# Reading a minibinder's interface with a Clostridium DUF2442 protein

The target, a DUF2442 domain-containing protein from Clostridium: MRKLKIVSVECAVVEENYMLLIYFTDGEVKRFDMKPYLKYGLFKELKSKEKFDKVYVDAMDEIVWQNGSGIGADTLYIKGEKDDTIKSIIRTNG

The starting design, a 94-residue minibinder: MESREVLISLILALIRLVGEALRAAPPNSERYRELKETKREIVSFLREIKKGKLTPEEIRDRIEEFGEEIRELGLGDRIKAIDEAYRMAVAALQ

Computed backbone of the complex, before any changes:
């Protein structure tokens, strides 16, 4: 279990053109482009849209696909493109 | 802000609220399992939203159902900001 990280993946959802919307536990939203990875190893199978769409967050707070491929939260956070248009709107002060 | 972005922001807020409660719950408890399942359901709903097949009425009904589930899980105190976001999202779907 990886408990040394400050930020983990809250959820990951597919978007068009092999993009992923990644929501982090600190409230950040980033988009991650999978296209550069689709030529390598097990990621090649994810060119299938049906397989690509079945991404989930595992017990180690990484995104994974059913074929065993995955990407760690640190990589997603560092290399993802920040999105300021979709943010958490939960506020406790008023 | 586009109406779709407001809706996605609401759903992400619900996911994060449940996720925060999940991380505070005793590991391997019945409450942990209930929160985990609720989170999975909300993430699945987000995926349906992004596919674009749901009517505004179906979206509203599901959001209300998740609000009720979250309150039944004892998270009513944390849901006030979500109630405001819910009203904004419903108005944007007009």
């Amino acid at each position: 279990m990886r408990k040394l990280k400050i930020v983990s993946v809250e959820c990951a959802v597919v978007e068009e053109n092999y993009m992923l919307l990644i929501y982090f536990t600190d409230g950040e939203v980033k988009r991650f482009d999978m296209k550069p990875y689709l030529k390598y190893g097990l990621f090649k199978e994810l060119k299938s849209k049906e397989k690509f769409d079945k991404v989930y967050v595992d017990a180690m707070d990484e995104i994974v696909w059913q074929n065993g491929s995955g990407i760690g939260a640190d990589t997603l956070y560092i290399k993802g493109e920040k999105d300021d248009t979709i943010k958490s709107i939960i506020r406790t002060n008023g | 802000m586009e109406s779709r972005e407001v809706l996605i922001s609401l759903i992400l807020a619900l996911i994060r609220l449940v996720g925060e409660a999940l991380r505070a719950a005793p590991p391997n408890s019945e409450r942990y399992r209930e929160l985990k399942e609720t989170k999975r359901e909300i993430v699945s709903f987000l995926r349906e939203i992004k596919k674009g097949k749901l009517t505004p009425e179906e979206i509203r009904d599901r959001i209300e159902e998740f609000g009720e589930e979250i309150r039944e899980l004892g998270l009513g105190d944390r849901i006030k900001a979500i109630d405001e976001a819910y009203r904004m999202a419903v108005a944007a779907l007009q």

The site on the target combines strand residues, including E10 to E15, L21 and Y23, with a helix bearing I86, I89 and I90. Binder helix 1 reaches both regions, while helix 2 lies along the strand. Every structure and outcome here comes from prediction, and none has been measured.

Each candidate is compared with the parent sequence, the best design up to that point.

## L12F/R16A

Does L12F/R16A bind better or worse than the parent sequence?

Result: Worse, by prediction. In helix 1, L12 and R16 both rest against target Y23, and R16 also reaches target G27. The candidate cannot be placed reliably, so crowding by phenylalanine and a gap left by alanine are only possibilities.

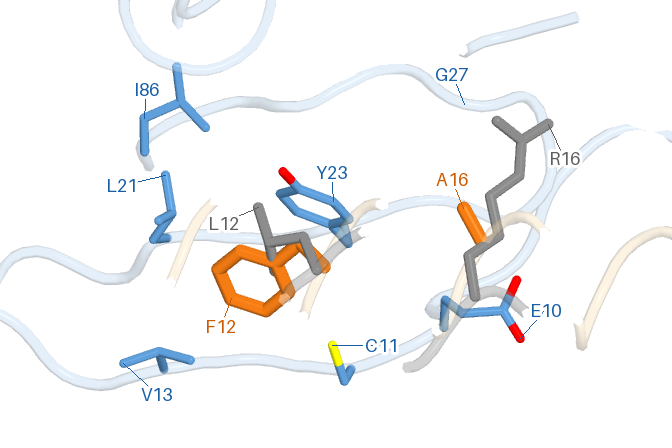
L12F/R16A near target Y23 and G27, with old side chains gray, new ones orange and target residues blue. Dashes in these pictures mark polar contacts in a single prediction; the text follows the consensus of the predictions, so the two can differ.

## K50V/K51Q

Would K50V/K51Q loosen the binder's hold?

Result: Unlikely; the predicted hold tightens, and both swaps are kept. In helix 2, V50 still meets target E15 but gives up lysine's salt bridge and its contact with target V13. Q51 grazes target D53, where K51 had no steady partner. Elsewhere, binder V6 gains target I89 and binder R47 loses a backbone hydrogen bond. The salt bridge seems dispensable, though the gain has no clear explanation.

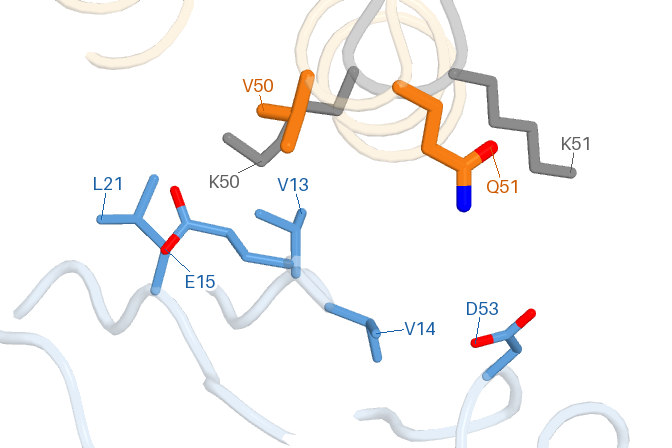
K50V/K51Q beside target V13, E15 and D53.

## S9A/L12M

Does S9A/L12M favour binding or disfavour it?

Result: The model favours it, and it becomes the parent sequence. A9 loses serine's hydrogen bond to the backbone of target I86 but stays against I89 and I90. Where leucine met only target Y23, M12 also reaches L21, V29 and I90. Flexible methionine plausibly fits this hydrophobic patch better, although neither swap is tested alone.

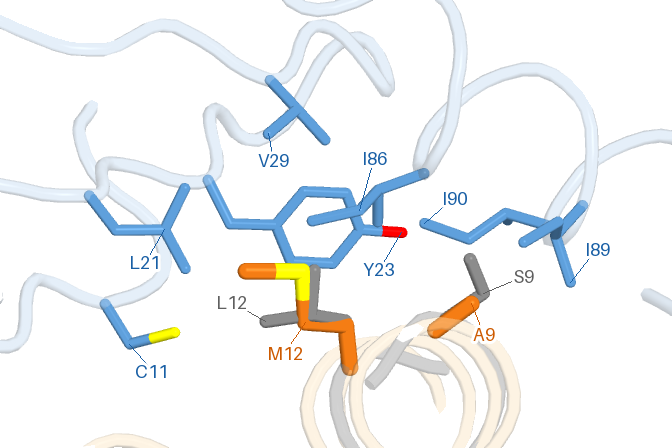
S9A/L12M among target L21, Y23, V29, I89 and I90.

## K39L/L46P

Is K39L/L46P a step up or down in binding?

Result: A large predicted step down, with no dependable pose. K39 held target E10 by a salt bridge and a backbone hydrogen bond, and leucine's side chain can supply neither. Proline replaces a leucine touching target V13 and may distort helix 2.

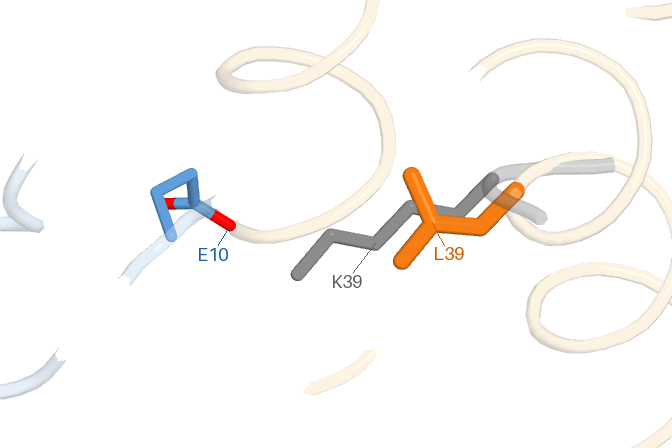
K39L near target E10, with the variant laid onto the earlier design's pose.

## I8L/R47F

Is I8L/R47F likely to compromise the grip?

Result: Yes, severely, in the model. L8 loses isoleucine's contact with target I86, and binder M12 slips off target I90. F47 keeps arginine's contact with target V13 but brings a nonpolar ring against the target's acidic D53. Either helix could be the source of the trouble.

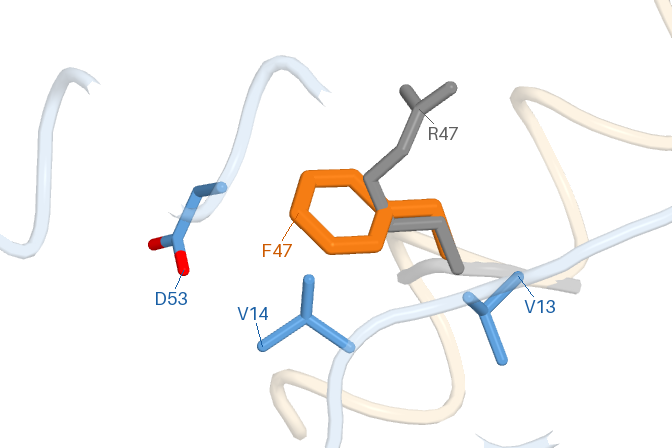
R47F beside target V13 and D53.

## M1S/R47S

Does M1S/R47S help or hinder binding?

Result: It is predicted to help, and both swaps carry forward. Binder position 1, at the chain's tip, has no steady partner before or after. S47 touches target V13 just as arginine did. A long cation appears unnecessary here, but the contacts do not explain the improvement.

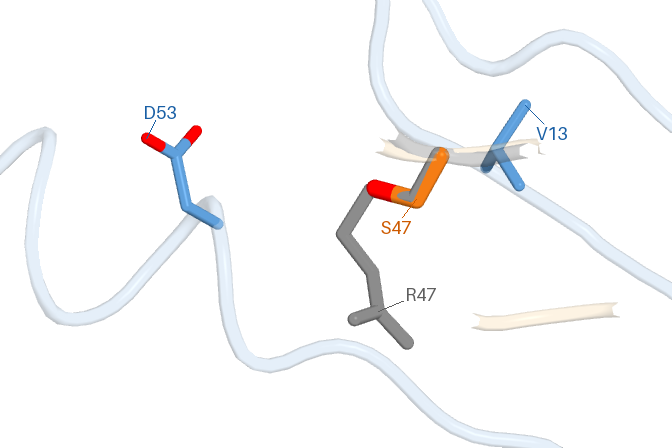
R47S near target V13 and D53.

## R23D/S47A

Would R23D/S47A bind more or less tightly?

Result: Far less tightly, by prediction, and no reliable pose emerges. R23 in helix 1 formed a salt bridge with target E10, so aspartate probably turns attraction into repulsion. S47A also removes a hydroxyl beside target V13 and may share the blame.

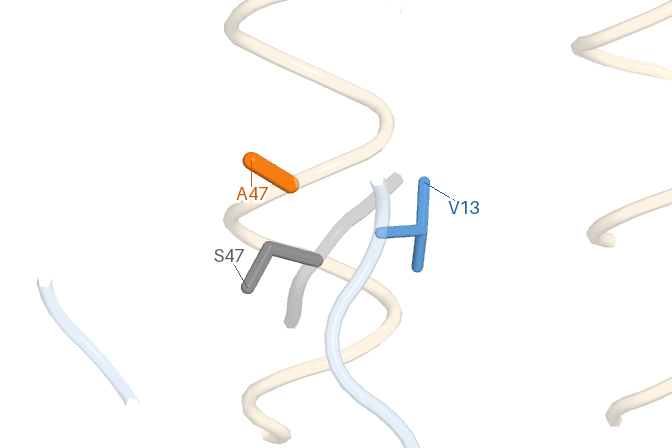
S47A beside target V13.

## A9Q/S47A

Would A9Q/S47A weaken the hold?

Result: Yes, a much weaker hold is expected. Q9 hydrogen-bonds to the backbone of target I86 but leaves I89, and binder M12 loses target I90. Glutamine's length may displace helix 1. A47 still touches target V13, though its presence in both this candidate and the previous one leaves it under suspicion.

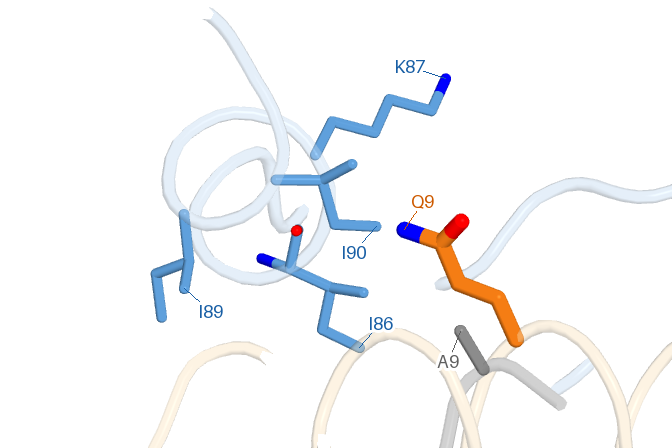
A9Q against target I86, I89 and I90.

## I15L/Q51I

Is I15L/Q51I favourable for binding?

Result: No, the prediction disfavours it. L15 meets target C11 as isoleucine did, and I51 skims target V14 as glutamine did. The unchanged partners leave this loss unexplained.

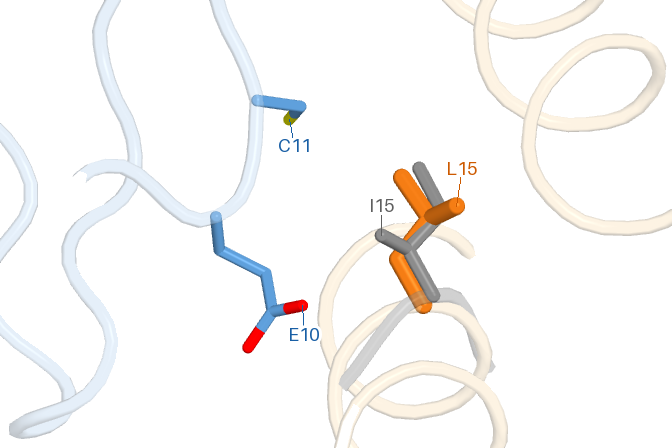
I15L beside target E10 and C11.

## R16T/S47M

Does R16T/S47M raise or lower affinity?

Result: Neither; predicted affinity is about the same, so the parent sequence stays. T16 remains against target Y23 and hydrogen-bonds to it, replacing arginine's bond to the backbone of target T25. M47 adds target V14 to its V13 contact. One polar link may be standing in for another.

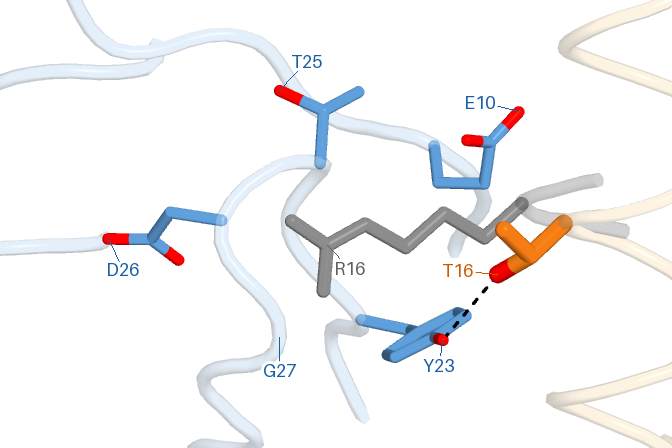
R16T near target Y23 and T25.

## M12N/R16H

Does M12N/R16H put the hold at risk?

Result: Yes, the predicted loss is large, and the binder finds no trustworthy placement. Short, polar asparagine seems ill suited to the target's L21, Y23, V29 and I90, which methionine spanned. Histidine may also fail to reproduce R16's contacts with target Y23 and T25.

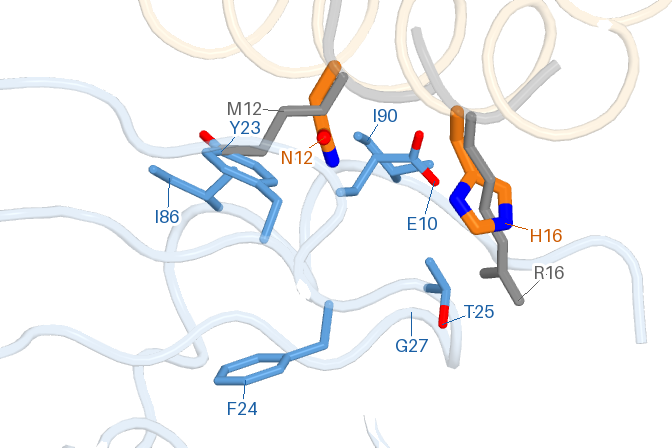
M12N/R16H near target Y23, T25 and I90.

## V6Y/I82Q

Does V6Y/I82Q work for or against binding?

Result: Neither, the model suggests, and it is not adopted. Y6 keeps valine's contact with target I89 and adds a hydrogen bond to N93. Binder position 82, in helix 4, only brushes target N93 either way. Binder E5 now lies near target D83, and their like charges might offset any gain.

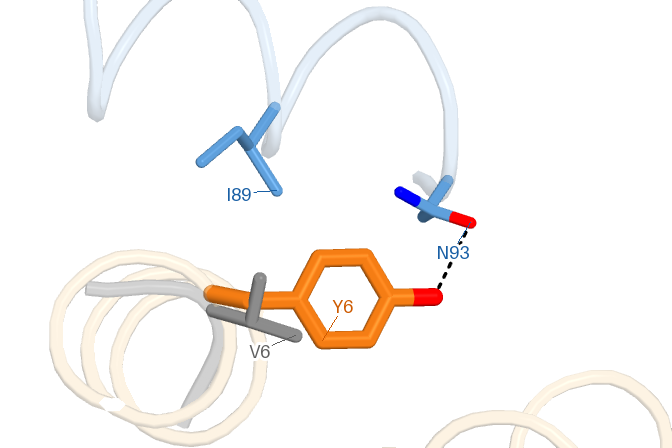
V6Y beside target I89 and N93.

## E5A/R16Q

Is E5A/R16Q a better or worse binder?

Result: About equal in prediction, so nothing carries forward. E5 leaned on target I86, whereas A5 lightly touches T85, I86 and I89. Like threonine, Q16 trades the bond to target T25 for one to Y23, again suggesting that this position can manage without a charge.

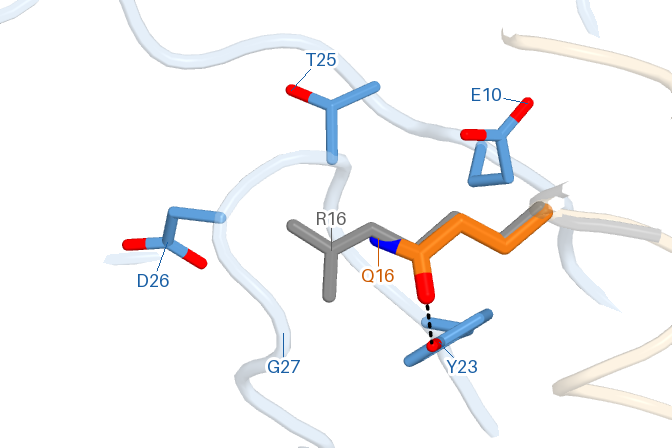
R16Q near target Y23 and T25.

## E5T/A13L

Would E5T/A13L undermine the grip?

Result: Unlikely; the modelled grip strengthens, giving a new parent sequence. A13 had no steady partner, but L13 reaches target I90, N93 and G94, plausibly covering unused surface. T5 only skims the target helix where glutamate met I86. Binder R16 shifts its hydrogen bond from target T25 to Y23, and binder I8 leaves target I86. Leucine is the likelier contributor, though it is not isolated.

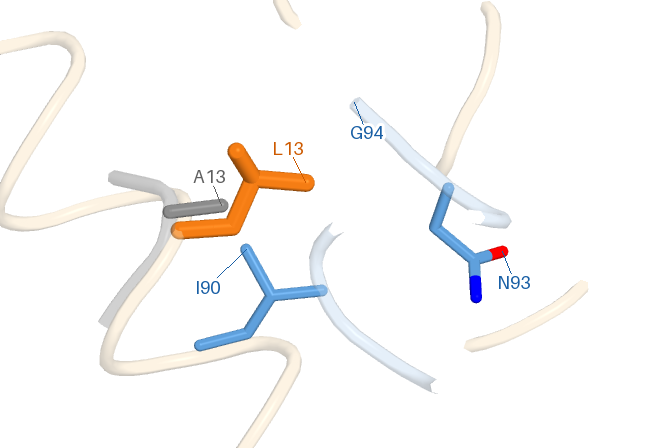
A13L against target I90, N93 and G94.

## I42T/V90I

Does I42T/V90I favour binding?

Result: It seems neutral in the model and is left behind. These binder positions, in helices 2 and 4, have no steady target contact before or after, which fits the lack of change.

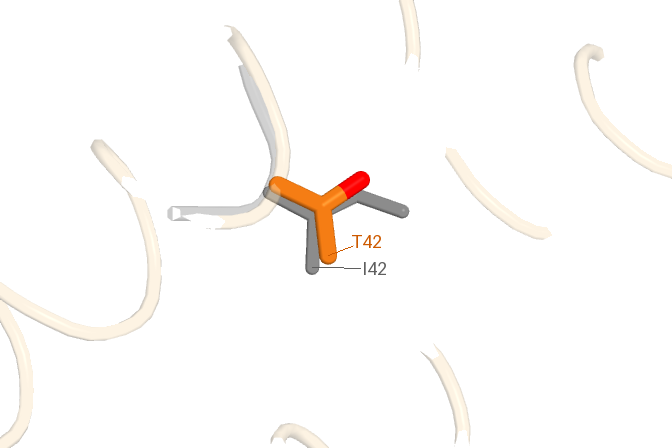
I42T, with no target residue close enough to be drawn.

## A9E/Q51Y

Does binding improve or drop with A9E/Q51Y?

Result: Predicted binding drops sharply. Alanine simply touched target I86 and I89, while E9 hydrogen-bonds to the backbone of target K87, S88 and I89. Y51 turns glutamine's glancing contacts into packing against target V14 and hydrogen bonds to K49 and D53. However, binder L10 and L13 lose target N93, and L13 also loses G94. The new bonds may come at the cost of helix 1's seating.

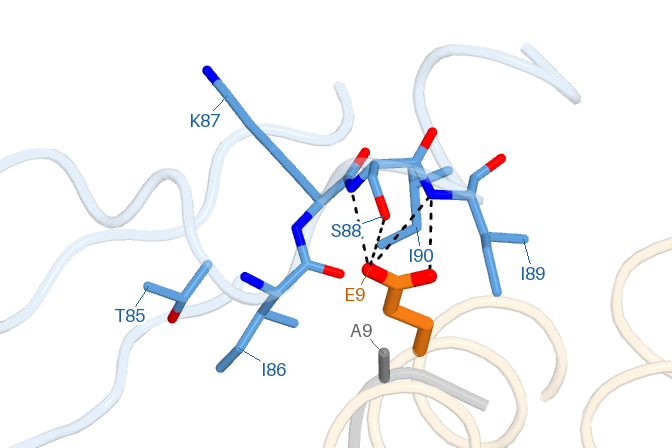
A9E beside target I86, K87, S88 and I89.

## R16M/L46M

Would R16M/L46M compromise the hold?

Result: Yes, a weaker hold is predicted. M16 lies against target Y23 and T25 but cannot replace arginine's hydrogen bond, and binder L13 loses target I90. M46 keeps leucine's contact with target V13. Position 16 is the more obvious suspect.

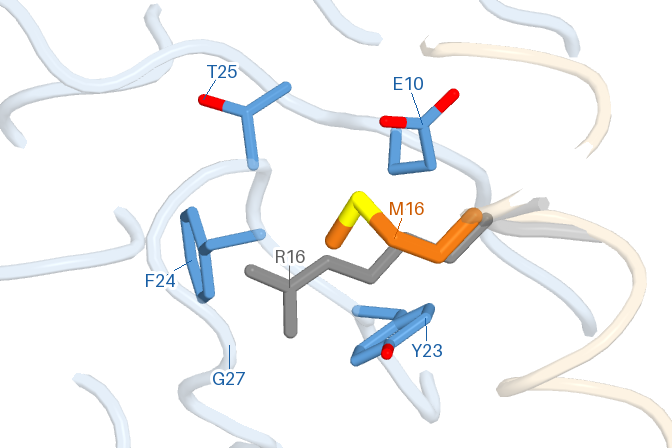
R16M near target Y23 and T25.

## A9L/Q51Y

Does A9L/Q51Y aid or impair binding?

Result: It greatly impairs predicted binding. L9 trades target I89 for I90, while binder M12 and L13 both lose target I90 and binder L10 loses target N93. Y51 settles against target V14 and bonds to its backbone. Even hydrophobic bulk at position 9 seems to displace its neighbours, though Q51Y may contribute.

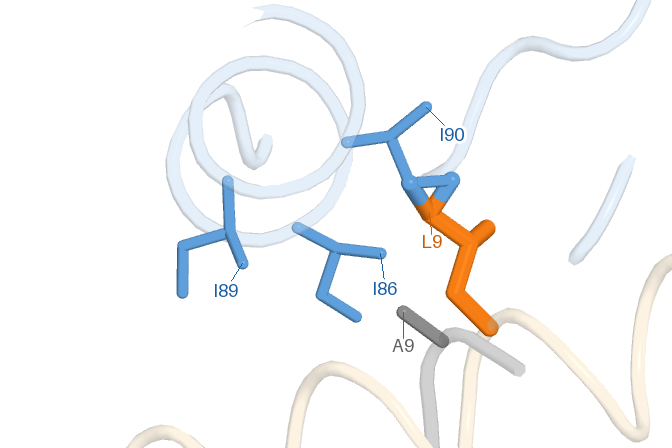
A9L against target I86, I89 and I90.

## A9F/R16N

Does A9F/R16N bind better or worse than the parent sequence?

Result: Worse, by prediction. F9 also moves from target I89 to I90, with the same losses at binder L10, M12 and L13, despite new contacts from binder T5 and I8. N16 still touches target Y23 but hydrogen-bonds to target E10 instead. Crowding at position 9 is again a reasonable inference.

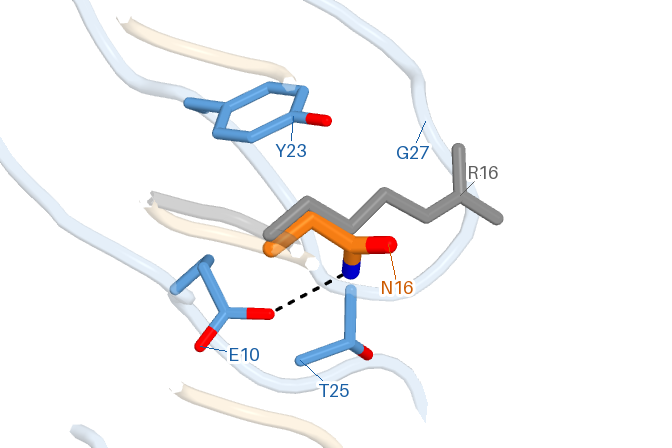
R16N near target E10 and Y23.

## What this target wants

The best design carries M1S/E5T/S9A/L12M/A13L/R47S/K50V/K51Q. It is predicted to bind far better than the starting design, with a confidently modelled interface.

Its sequence: SESRTVLIALIMLLIRLVGEALRAAPPNSERYRELKETKREIVSFLSEIVQGKLTPEEIRDRIEEFGEEIRELGLGDRIKAIDEAYRMAVAALQ

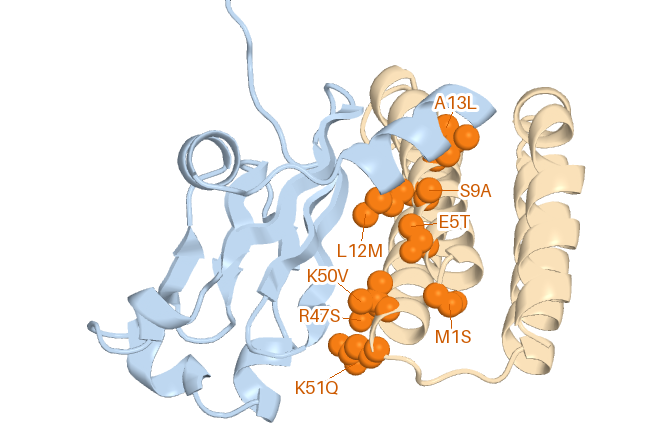
The final complex, with the target pale blue, the binder pale orange and side chains that differ from the start as orange spheres.

Since all swaps come in pairs, single-position lessons are inferences. On helix 1, the predictions favour a small alanine at 9, leaving room for hydrophobic M12 to span target L21, Y23, V29 and I90, and for L13 to cover the end of the target helix. At binder position 16, they favour a polar side chain that can hydrogen-bond to target Y23: arginine, threonine or glutamine.

Along the strand, they favour keeping binder R23 and K39 positively charged opposite target E10, I15 and V43 against target C11, and L46, S47 and V50 against target V13.

They argue against bulk at binder position 9, a short polar residue at 12, an acid facing target E10, and proline in helix 2. Extra hydrogen bonds bring no predicted benefit in candidates where the neighbouring hydrophobic contacts come apart.